# Designing a minibinder for beta-galactosidase

The target is beta-galactosidase from Fimbriimonas ginsengisoli.

Target sequence: MIIDRRIEKKNWRLVSADSQQIDEGPAANAIDGRLETYWHTQYDPTTPKYPHEIVVDMGQSTWVEGFRYVPRQDGGVNGRVKGFAFYLSEDGKKWGDPVLKGEFPNTTKPTRLRFDHSQSARYFRFVALSEVNKGPWASAAEIDILRSRK

Starting binder sequence: MRRLTPEQYEALVAAIRESPEAFVALRRRYGPGSFLAAFLRRDAGRGLTGEQLVEAYRRYRRRIFRRVFPDASPEQERAYMQ

This is the structural model for those sequences.
Amino acid sequence: MIIDRRIEKKNWRLVSADSQQIDEGPAANAIDGRLETYWHTQYDPTTPKYPHEIVVDMGQSTWVEGFRYVPRQDGGVNGRVKGFAFYLSEDGKKWGDPVLKGEFPNTTKPTRLRFDHSQSARYFRFVALSEVNKGPWASAAEIDILRSRK
Amino acid sequence: MRRLTPEQYEALVAAIRESPEAFVALRRRYGPGSFLAAFLRRDAGRGLTGEQLVEAYRRYRRRIFRRVFPDASPEQERAYMQ
């Protein structure tokens, strides 16, 4: 089911993430449709540095108008993204300029953002550039893509 | 892995009583991270059966959904809870 025209995720595939803490937050949790799970970047045995990213194949090309970042919902703040850049691609290799970049508010509520233009894409790349408390991590309960109305 | 069985819930509760190490090992085996620990410590350790734990977890998921998407329709909630 889609809330606010989000694209259904049944055919989505995780292409890559720069890091993940498997026992706490495998990267696939950001696209599993469950708000109680989350992607969390690695912190044991090492803590990779920024930027952090996740690349997702949506399974087919479709017209998209925005995305939504849902922070972790377990009560934790670690990895709550502040600075971000968002990219779209048809082939998962050519990304161009970010379609959006900015800062999320420090809240547990979802942040819904629209691209300047609806466009066709099959892949997205979400890049975390900073954390709300200047920590070295990134986390996400869900990343949703919003389907264009036409 | 998304829907734990009553038996798996009972094993997790038993592990909480046995040792922190046993609980961590089973939690890692069954998948997603620290949210399960928070759920089990708060609500599920009070002598609930595995079947009661399954239902308590569904209520926990529903509560999060309603907080995150307070304007969702009943149809949208039902689809999420599937």

All structures and outcomes here are model predictions, not experimental measurements.

## Trial 1: E77W

Is E77W predicted to be beneficial, detrimental or neutral?

Result: Strongly detrimental. The model can no longer place the binder reliably. The binder's Glu77, in helix 5, has no lasting target contact, so the contacts do not explain why tryptophan fares so badly.

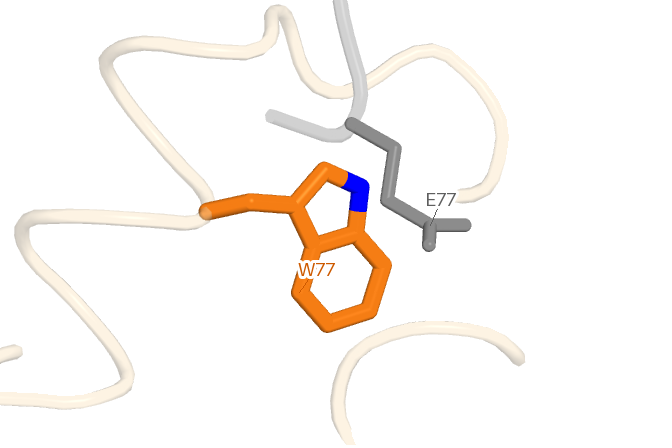
E77W is overlaid on the earlier pose with no target residue in range; close-ups show old side chains in gray, new ones in orange and target residues in blue. Each close-up shows one of several predicted models, with close polar atoms joined by dashes; the text follows the consensus of the predictions, so the two can differ.

## Trial 2: D43N + V54I + R67Y + F69W

In which direction do these swaps push predicted binding?

Result: Upward, and all four are kept. In binder helix 4, Arg67 hydrogen-bonds to the target's Gln73, whereas Tyr67 lies against Thr108 and Lys109, bonding to the former and to the latter's backbone. In the following loop, Phe69 touches the target's Ile3, Leu35, Arg68 and Pro110. Trp69 instead meets Arg6, Leu35 and Glu142 and hydrogen-bonds to Asp144.

Both new rings combine a broad surface with a hydrogen-bond donor, which may suit these partly polar patches. Binder positions 43 and 54 stay clear of the target. The pose also shifts: the binder's Ser34 gains a bond to the target's Asp74, while its Tyr57 leaves the target's Glu36. No single swap can take the credit.

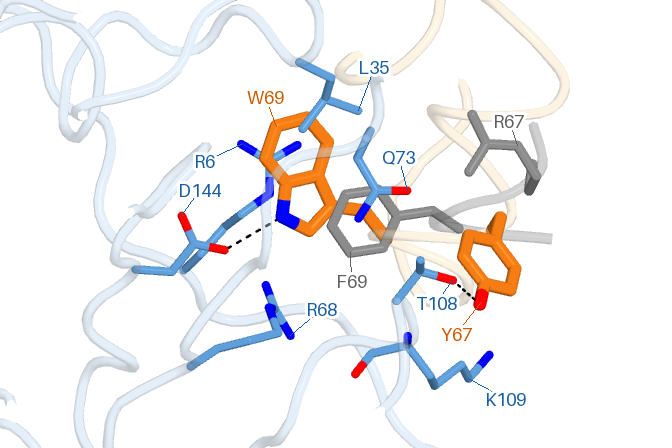
F69W and R67Y are shown with the target's Arg6, Leu35, Thr108, Lys109 and Asp144.

## Trial 3: S34L + R61D

Does this pair make the modelled binder less effective?

Result: Yes, far less, and its placement becomes uncertain. Ser34, in binder helix 3, hydrogen-bonds to the target's Tyr38 and Asp74, which leucine's side chain cannot do. Aspartate at binder position 61 would remove a like-charge pairing with the target's Arg34, but any benefit is hidden in the combination.

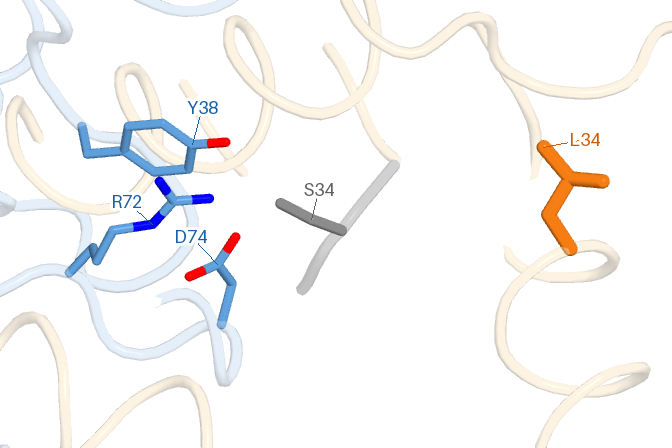
S34L is overlaid on the earlier pose near the target's Tyr38, Arg72 and Asp74.

## Trial 4: M1F + R3D + F35L + A38I

Do these swaps sacrifice predicted binding strength?

Result: Yes, strength is sacrificed. In binder helix 3, Phe35 spans the target's Leu35, Glu36, Gln73 and Asp74, while leucine reaches only Glu36. The binder's Arg3 contact with the target's Glu24 also goes, as does its Ser34 bond to Asp74. New packing, from Phe1 on the target's Arg34 and Glu36 and from Ile38 on its Asp74, apparently fails to compensate.

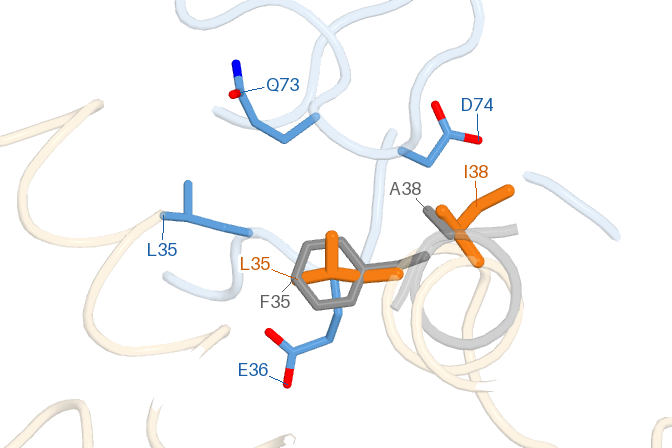
F35L and A38I are shown with the target's Leu35, Glu36, Gln73 and Asp74.

## Trial 5: I64W

True or false: I64W boosts predicted affinity.

Result: False; it falls sharply, and no dependable pose emerges. Ile64, in binder helix 4, rests against the target's Leu35 and Gln73. That space may be shaped for isoleucine and too tight for tryptophan.

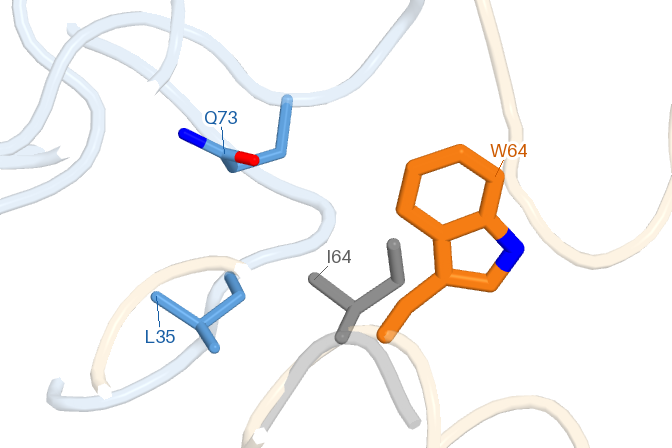
I64W is overlaid on the earlier pose beside the target's Leu35 and Gln73.

## Trial 6: I64N + Q76K

Which label fits this pair's predicted effect: beneficial, detrimental or neutral?

Result: Highly detrimental, with no trustworthy pose. Asparagine would put a polar group against the target's hydrophobic Leu35, again suggesting that the site prefers isoleucine's shape and chemistry. Gln76, in binder helix 5, only grazes the target's Asp4 and Arg6, and lysine's share of the loss is unknown.

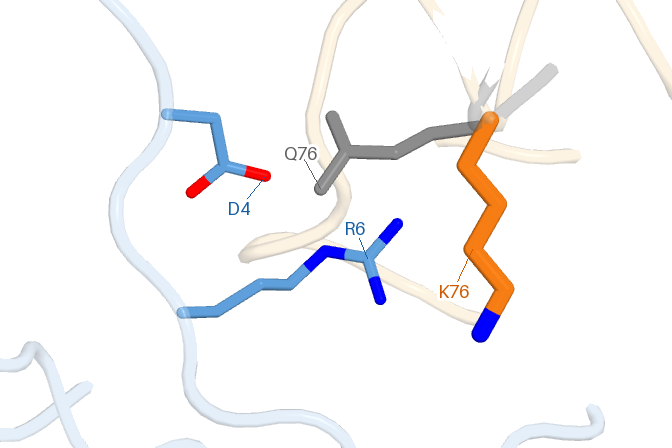
Q76K is overlaid on the earlier pose near the target's Asp4 and Arg6.

## Trial 7: Y60F

Which way does Y60F move predicted binding?

Result: Sharply upward, and the swap is carried forward. Tyr60, in binder helix 4, only brushes the target's Gln73, and Phe60 makes no lasting contact. The binder's Phe35 also loses touch with the target's Leu35. These contacts do not account for the gain from removing one hydroxyl group.

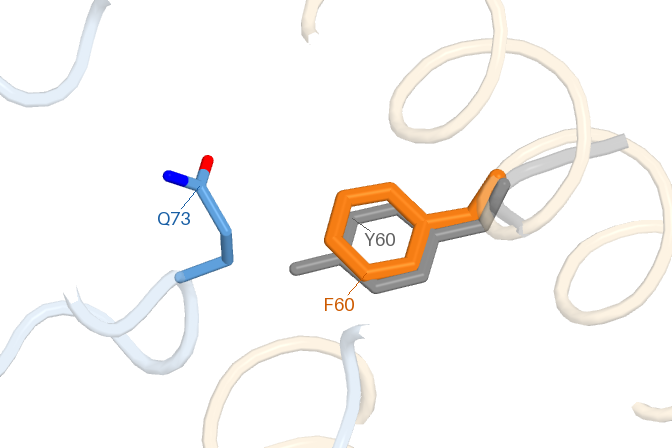
Y60F is shown with the target's Gln73.

## Trial 8: M1L + V68Q + D71G + Y80F

Do these swaps leave the binder less effective in the prediction?

Result: Yes, much less, and the model cannot settle on a pose. Val68, in binder helix 4, nestles among the target's Leu35, Val70, Gln73 and Pro110, a largely hydrophobic patch that probably suits glutamine poorly. Y80F removes a hydroxyl from a residue that hydrogen-bonds to the target's Glu36 and Leu35 backbone. The binder's Met1 and Asp71 also touch the target, so the cause cannot be isolated.

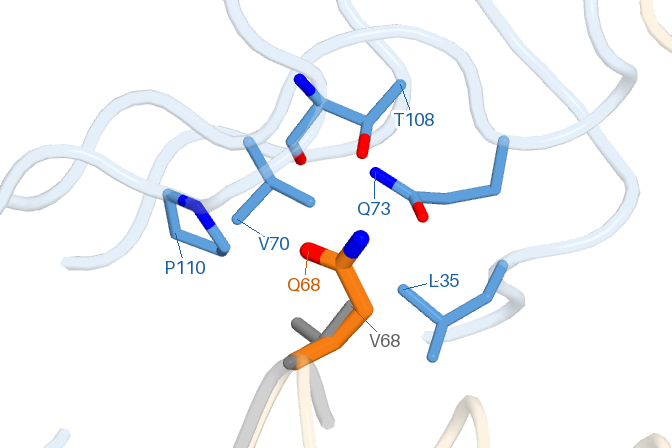
V68Q is overlaid on the earlier pose among the target's Leu35, Val70, Gln73 and Pro110.

## Trial 9: D71A

Does D71A cost predicted binding strength?

Result: Yes, a great deal, and the pose becomes unreliable. The binder's loop residue Asp71 touches the target's Ile2 and Asp4, shares a backbone hydrogen bond with Asp4 and forms a salt bridge with Arg112. Alanine could still make the backbone bond, so aspartate's side chain probably matters, through its charge or by shaping the loop.

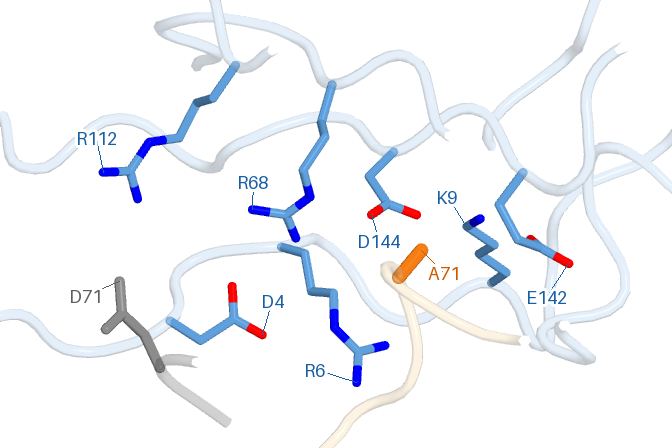
D71A is overlaid on the earlier pose near the target's Asp4, Arg6 and Arg112.

## Trial 10: M1K

True or false: M1K raises computed affinity.

Result: False; it drops steeply. The binder's terminal Met1 lies against the target's Glu36, while Lys1 merely skims Glu24, Tyr38 and Tyr43. Elsewhere, the binder's Asp71 loses its backbone bond to the target's Asp4 and its salt bridge with Arg112. Those losses may matter, though their link to the terminus is unclear.

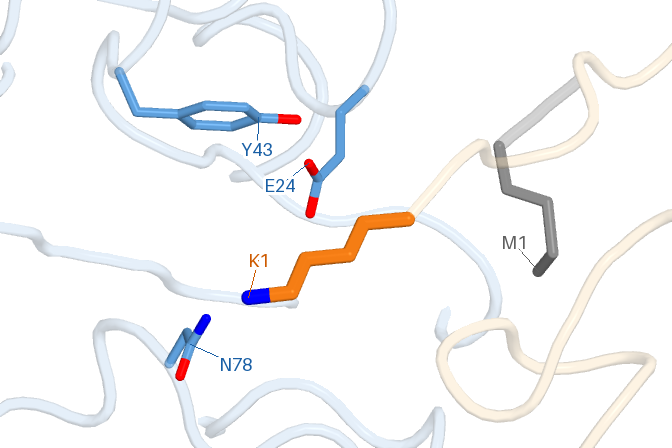
M1K is shown with the target's Glu24, Tyr43 and Asn78, with the old binder overlaid on the new pose.

## Trial 11: Q8E + S34G + F35Y + V68Q

Is this set predicted to be beneficial, detrimental or neutral?

Result: Severely detrimental, leaving the pose in doubt. Glycine removes the binder's Ser34 hydroxyl, which bonds to the target's Asp74. Tyrosine adds a hydroxyl to the packed ring at binder position 35, and glutamine again brings polarity to position 68. Any of these could contribute. Gln8, in binder helix 1, has no regular target contact.

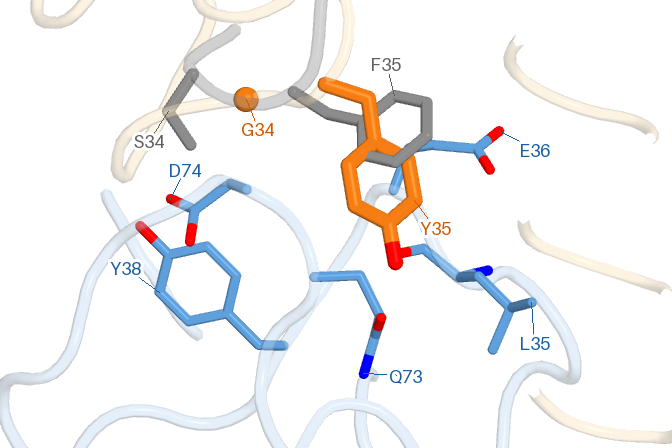
F35Y and S34G are overlaid on the earlier pose near the target's Glu36, Tyr38, Gln73 and Asp74.

## Trial 12: Y80H

In which direction does Y80H push modelled binding?

Result: Steeply downward. Tyr80, in binder helix 5, rests on the target's Leu35 and hydrogen-bonds to its backbone and to Glu36. His80 manages only a faint contact with Gly33. Histidine is probably too short to supply the same packing and bonds.

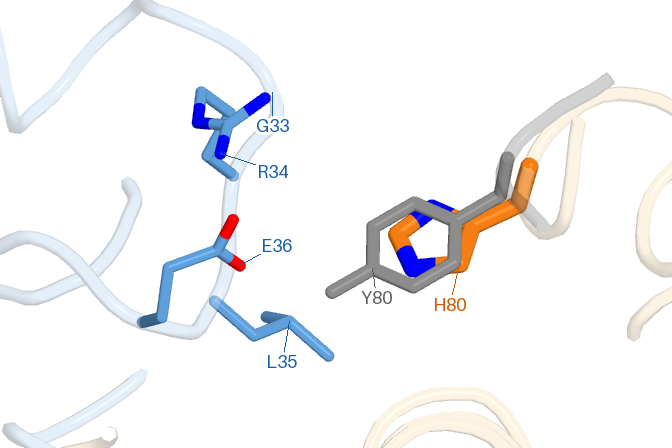
Y80H is shown with the target's Gly33, Arg34, Leu35 and Glu36.

## Trial 13: P32V + A72S

Is the binder predicted to be less effective with this pair?

Result: No, more effective, and both swaps join the best design so far. The binder's loop residue Ala72 only grazes the target's Asp4 and Arg6, whereas Ser72 hydrogen-bonds to Arg6. A small hydroxyl plausibly suits this charged patch. Binder position 32, in another loop, stays off the target, but an indirect contribution remains possible.

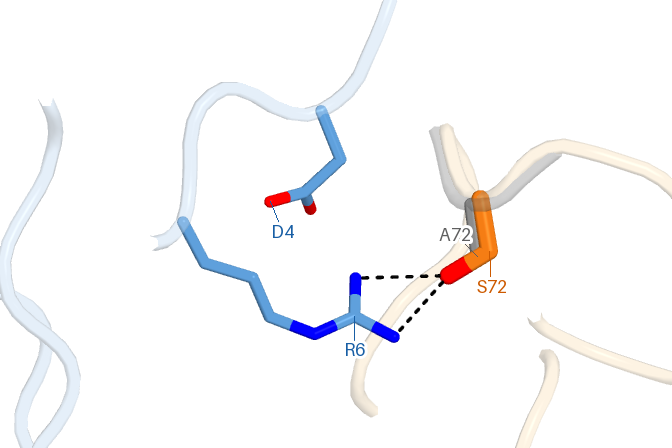
A72S is shown with the target's Asp4 and Arg6.

## Trial 14: F35L + R61A

Does this pair give up predicted binding strength?

Result: Yes, strength declines. The binder's Phe35 covers the target's Glu36, Gln73 and Asp74, but leucine misses Asp74. The binder's Ser34 also loses its bond to the target's Tyr38. Ala61 ends the like-charge pairing with the target's Arg34, yet any relief seems too small to offset the losses.

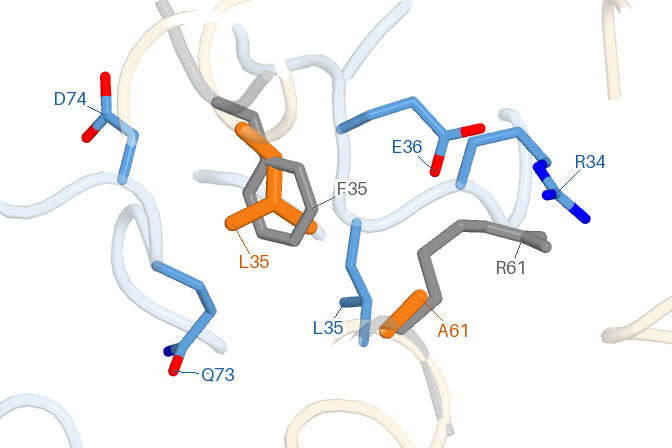
F35L and R61A are shown with the target's Arg34, Glu36, Gln73 and Asp74.

## Trial 15: F35Y + A38V + Q76R + Y80F

True or false: these swaps increase expected affinity.

Result: False; it falls heavily, and no convincing pose remains. Losing the binder's Tyr80 hydroxyl likely breaks bonds to the target's Leu35 and Glu36, while the new hydroxyl at position 35 may disturb packing. The binder's Ala38 and Gln76 make only light contact, and the four effects cannot be separated.

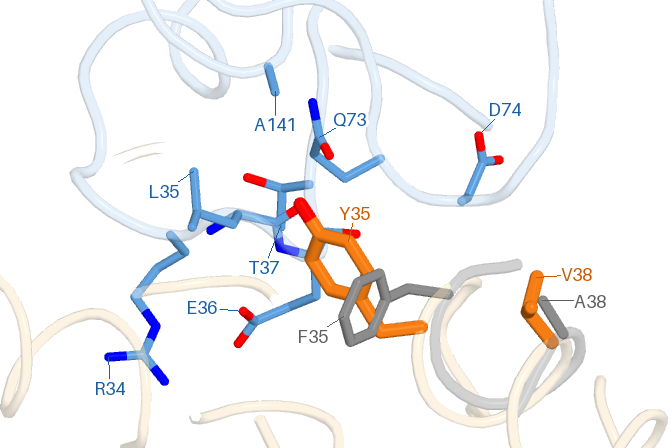
F35Y and A38V are overlaid on the earlier pose near the target's Glu36, Gln73 and Asp74.

## Trial 16: F65L + V68L

How does the model label this pair: beneficial, detrimental or neutral?

Result: Very detrimental, with no secure placement. Leucine keeps binder position 68 hydrophobic but, like glutamine, is longer than valine and may crowd the target's Val70 and Pro110. The binder's Phe65, also in helix 4, only brushes the target's Arg6 and Leu35, though it could be supporting the binder's own fold.

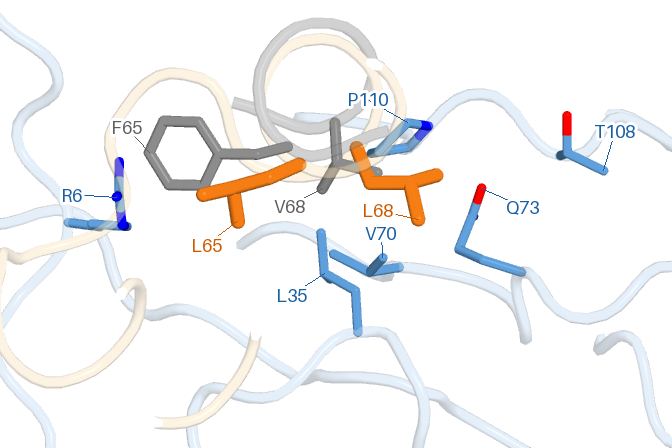
V68L and F65L are overlaid on the earlier pose near the target's Arg6, Leu35, Val70 and Pro110.

## Trial 17: R61L + I64V + Y67D + D71Q

Where do these swaps take predicted binding?

Result: Far downward, and the pose is unresolved. Aspartate cannot reproduce the binder's Tyr67 ring against the target's Thr108 and Lys109, and Val64 offers less surface to its Leu35 and Gln73. The binder also gives up Asp71, which lies against the target's Ile2 and Asp4, and Arg61. Their separate effects are unknown.

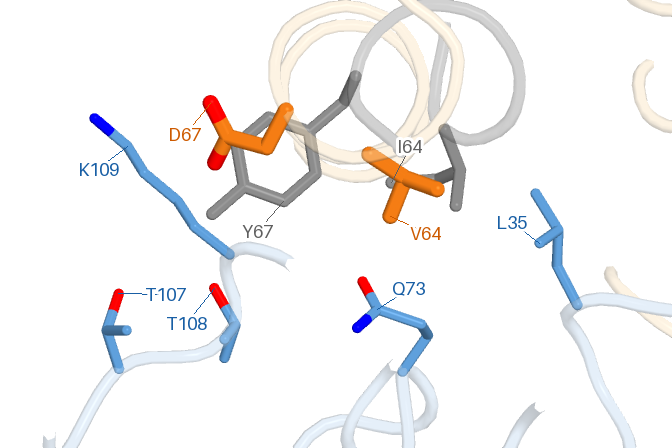
Y67D and I64V are shown with the target's Leu35, Gln73, Thr108 and Lys109.

## The overall best design

The best design comes from trial 13 and carries P32V + D43N + V54I + Y60F + R67Y + F69W + A72S. It is predicted to bind far better than the starting binder, with a confidently modelled interface.

Final sequence: MRRLTPEQYEALVAAIRESPEAFVALRRRYGVGSFLAAFLRRNAGRGLTGEQLIEAYRRFRRRIFRYVWPDSSPEQERAYMQ

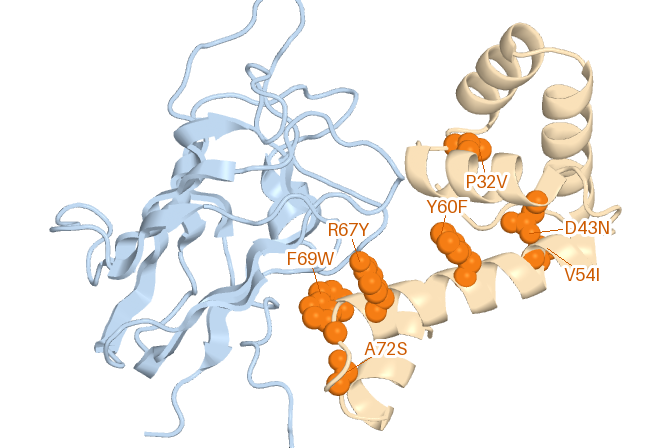
The final complex shows the target in pale blue, the binder in pale orange and side chains that differ from the start as orange spheres.

## What this target wants from a binder

The predictions favor well-fitted hydrophobic packing around the target's Leu35, supplied by the binder's Ile64, Val68, Trp69 and Tyr80. Positions 64 and 68 appear to need compact, branched side chains, while position 80 favors tyrosine's reach and hydroxyl. Phenylalanine at binder position 35 covers the nearby target residues Glu36, Gln73 and Asp74.

Around this center, the predictions favor hydrogen bonds from the binder's Tyr67 to the target's Thr108 and Lys109, Trp69 to Asp144, Ser34 to Tyr38 and Asp74, and Ser72 to Arg6. The evidence for these residues comes from combined swaps. Single swaps support Asp71, although its salt bridge is absent from the final model, as well as Met1 and Phe60, whose roles remain unclear.

The predictions argue against tryptophan at binder positions 64 and 77, lysine at 1, alanine at 71 and histidine at 80. Combined swaps also suggest avoiding longer side chains at 68 and replacements for Ser34 or Phe35. Arg61 sits near a like charge on the target, yet no combination that removes it improves predicted binding.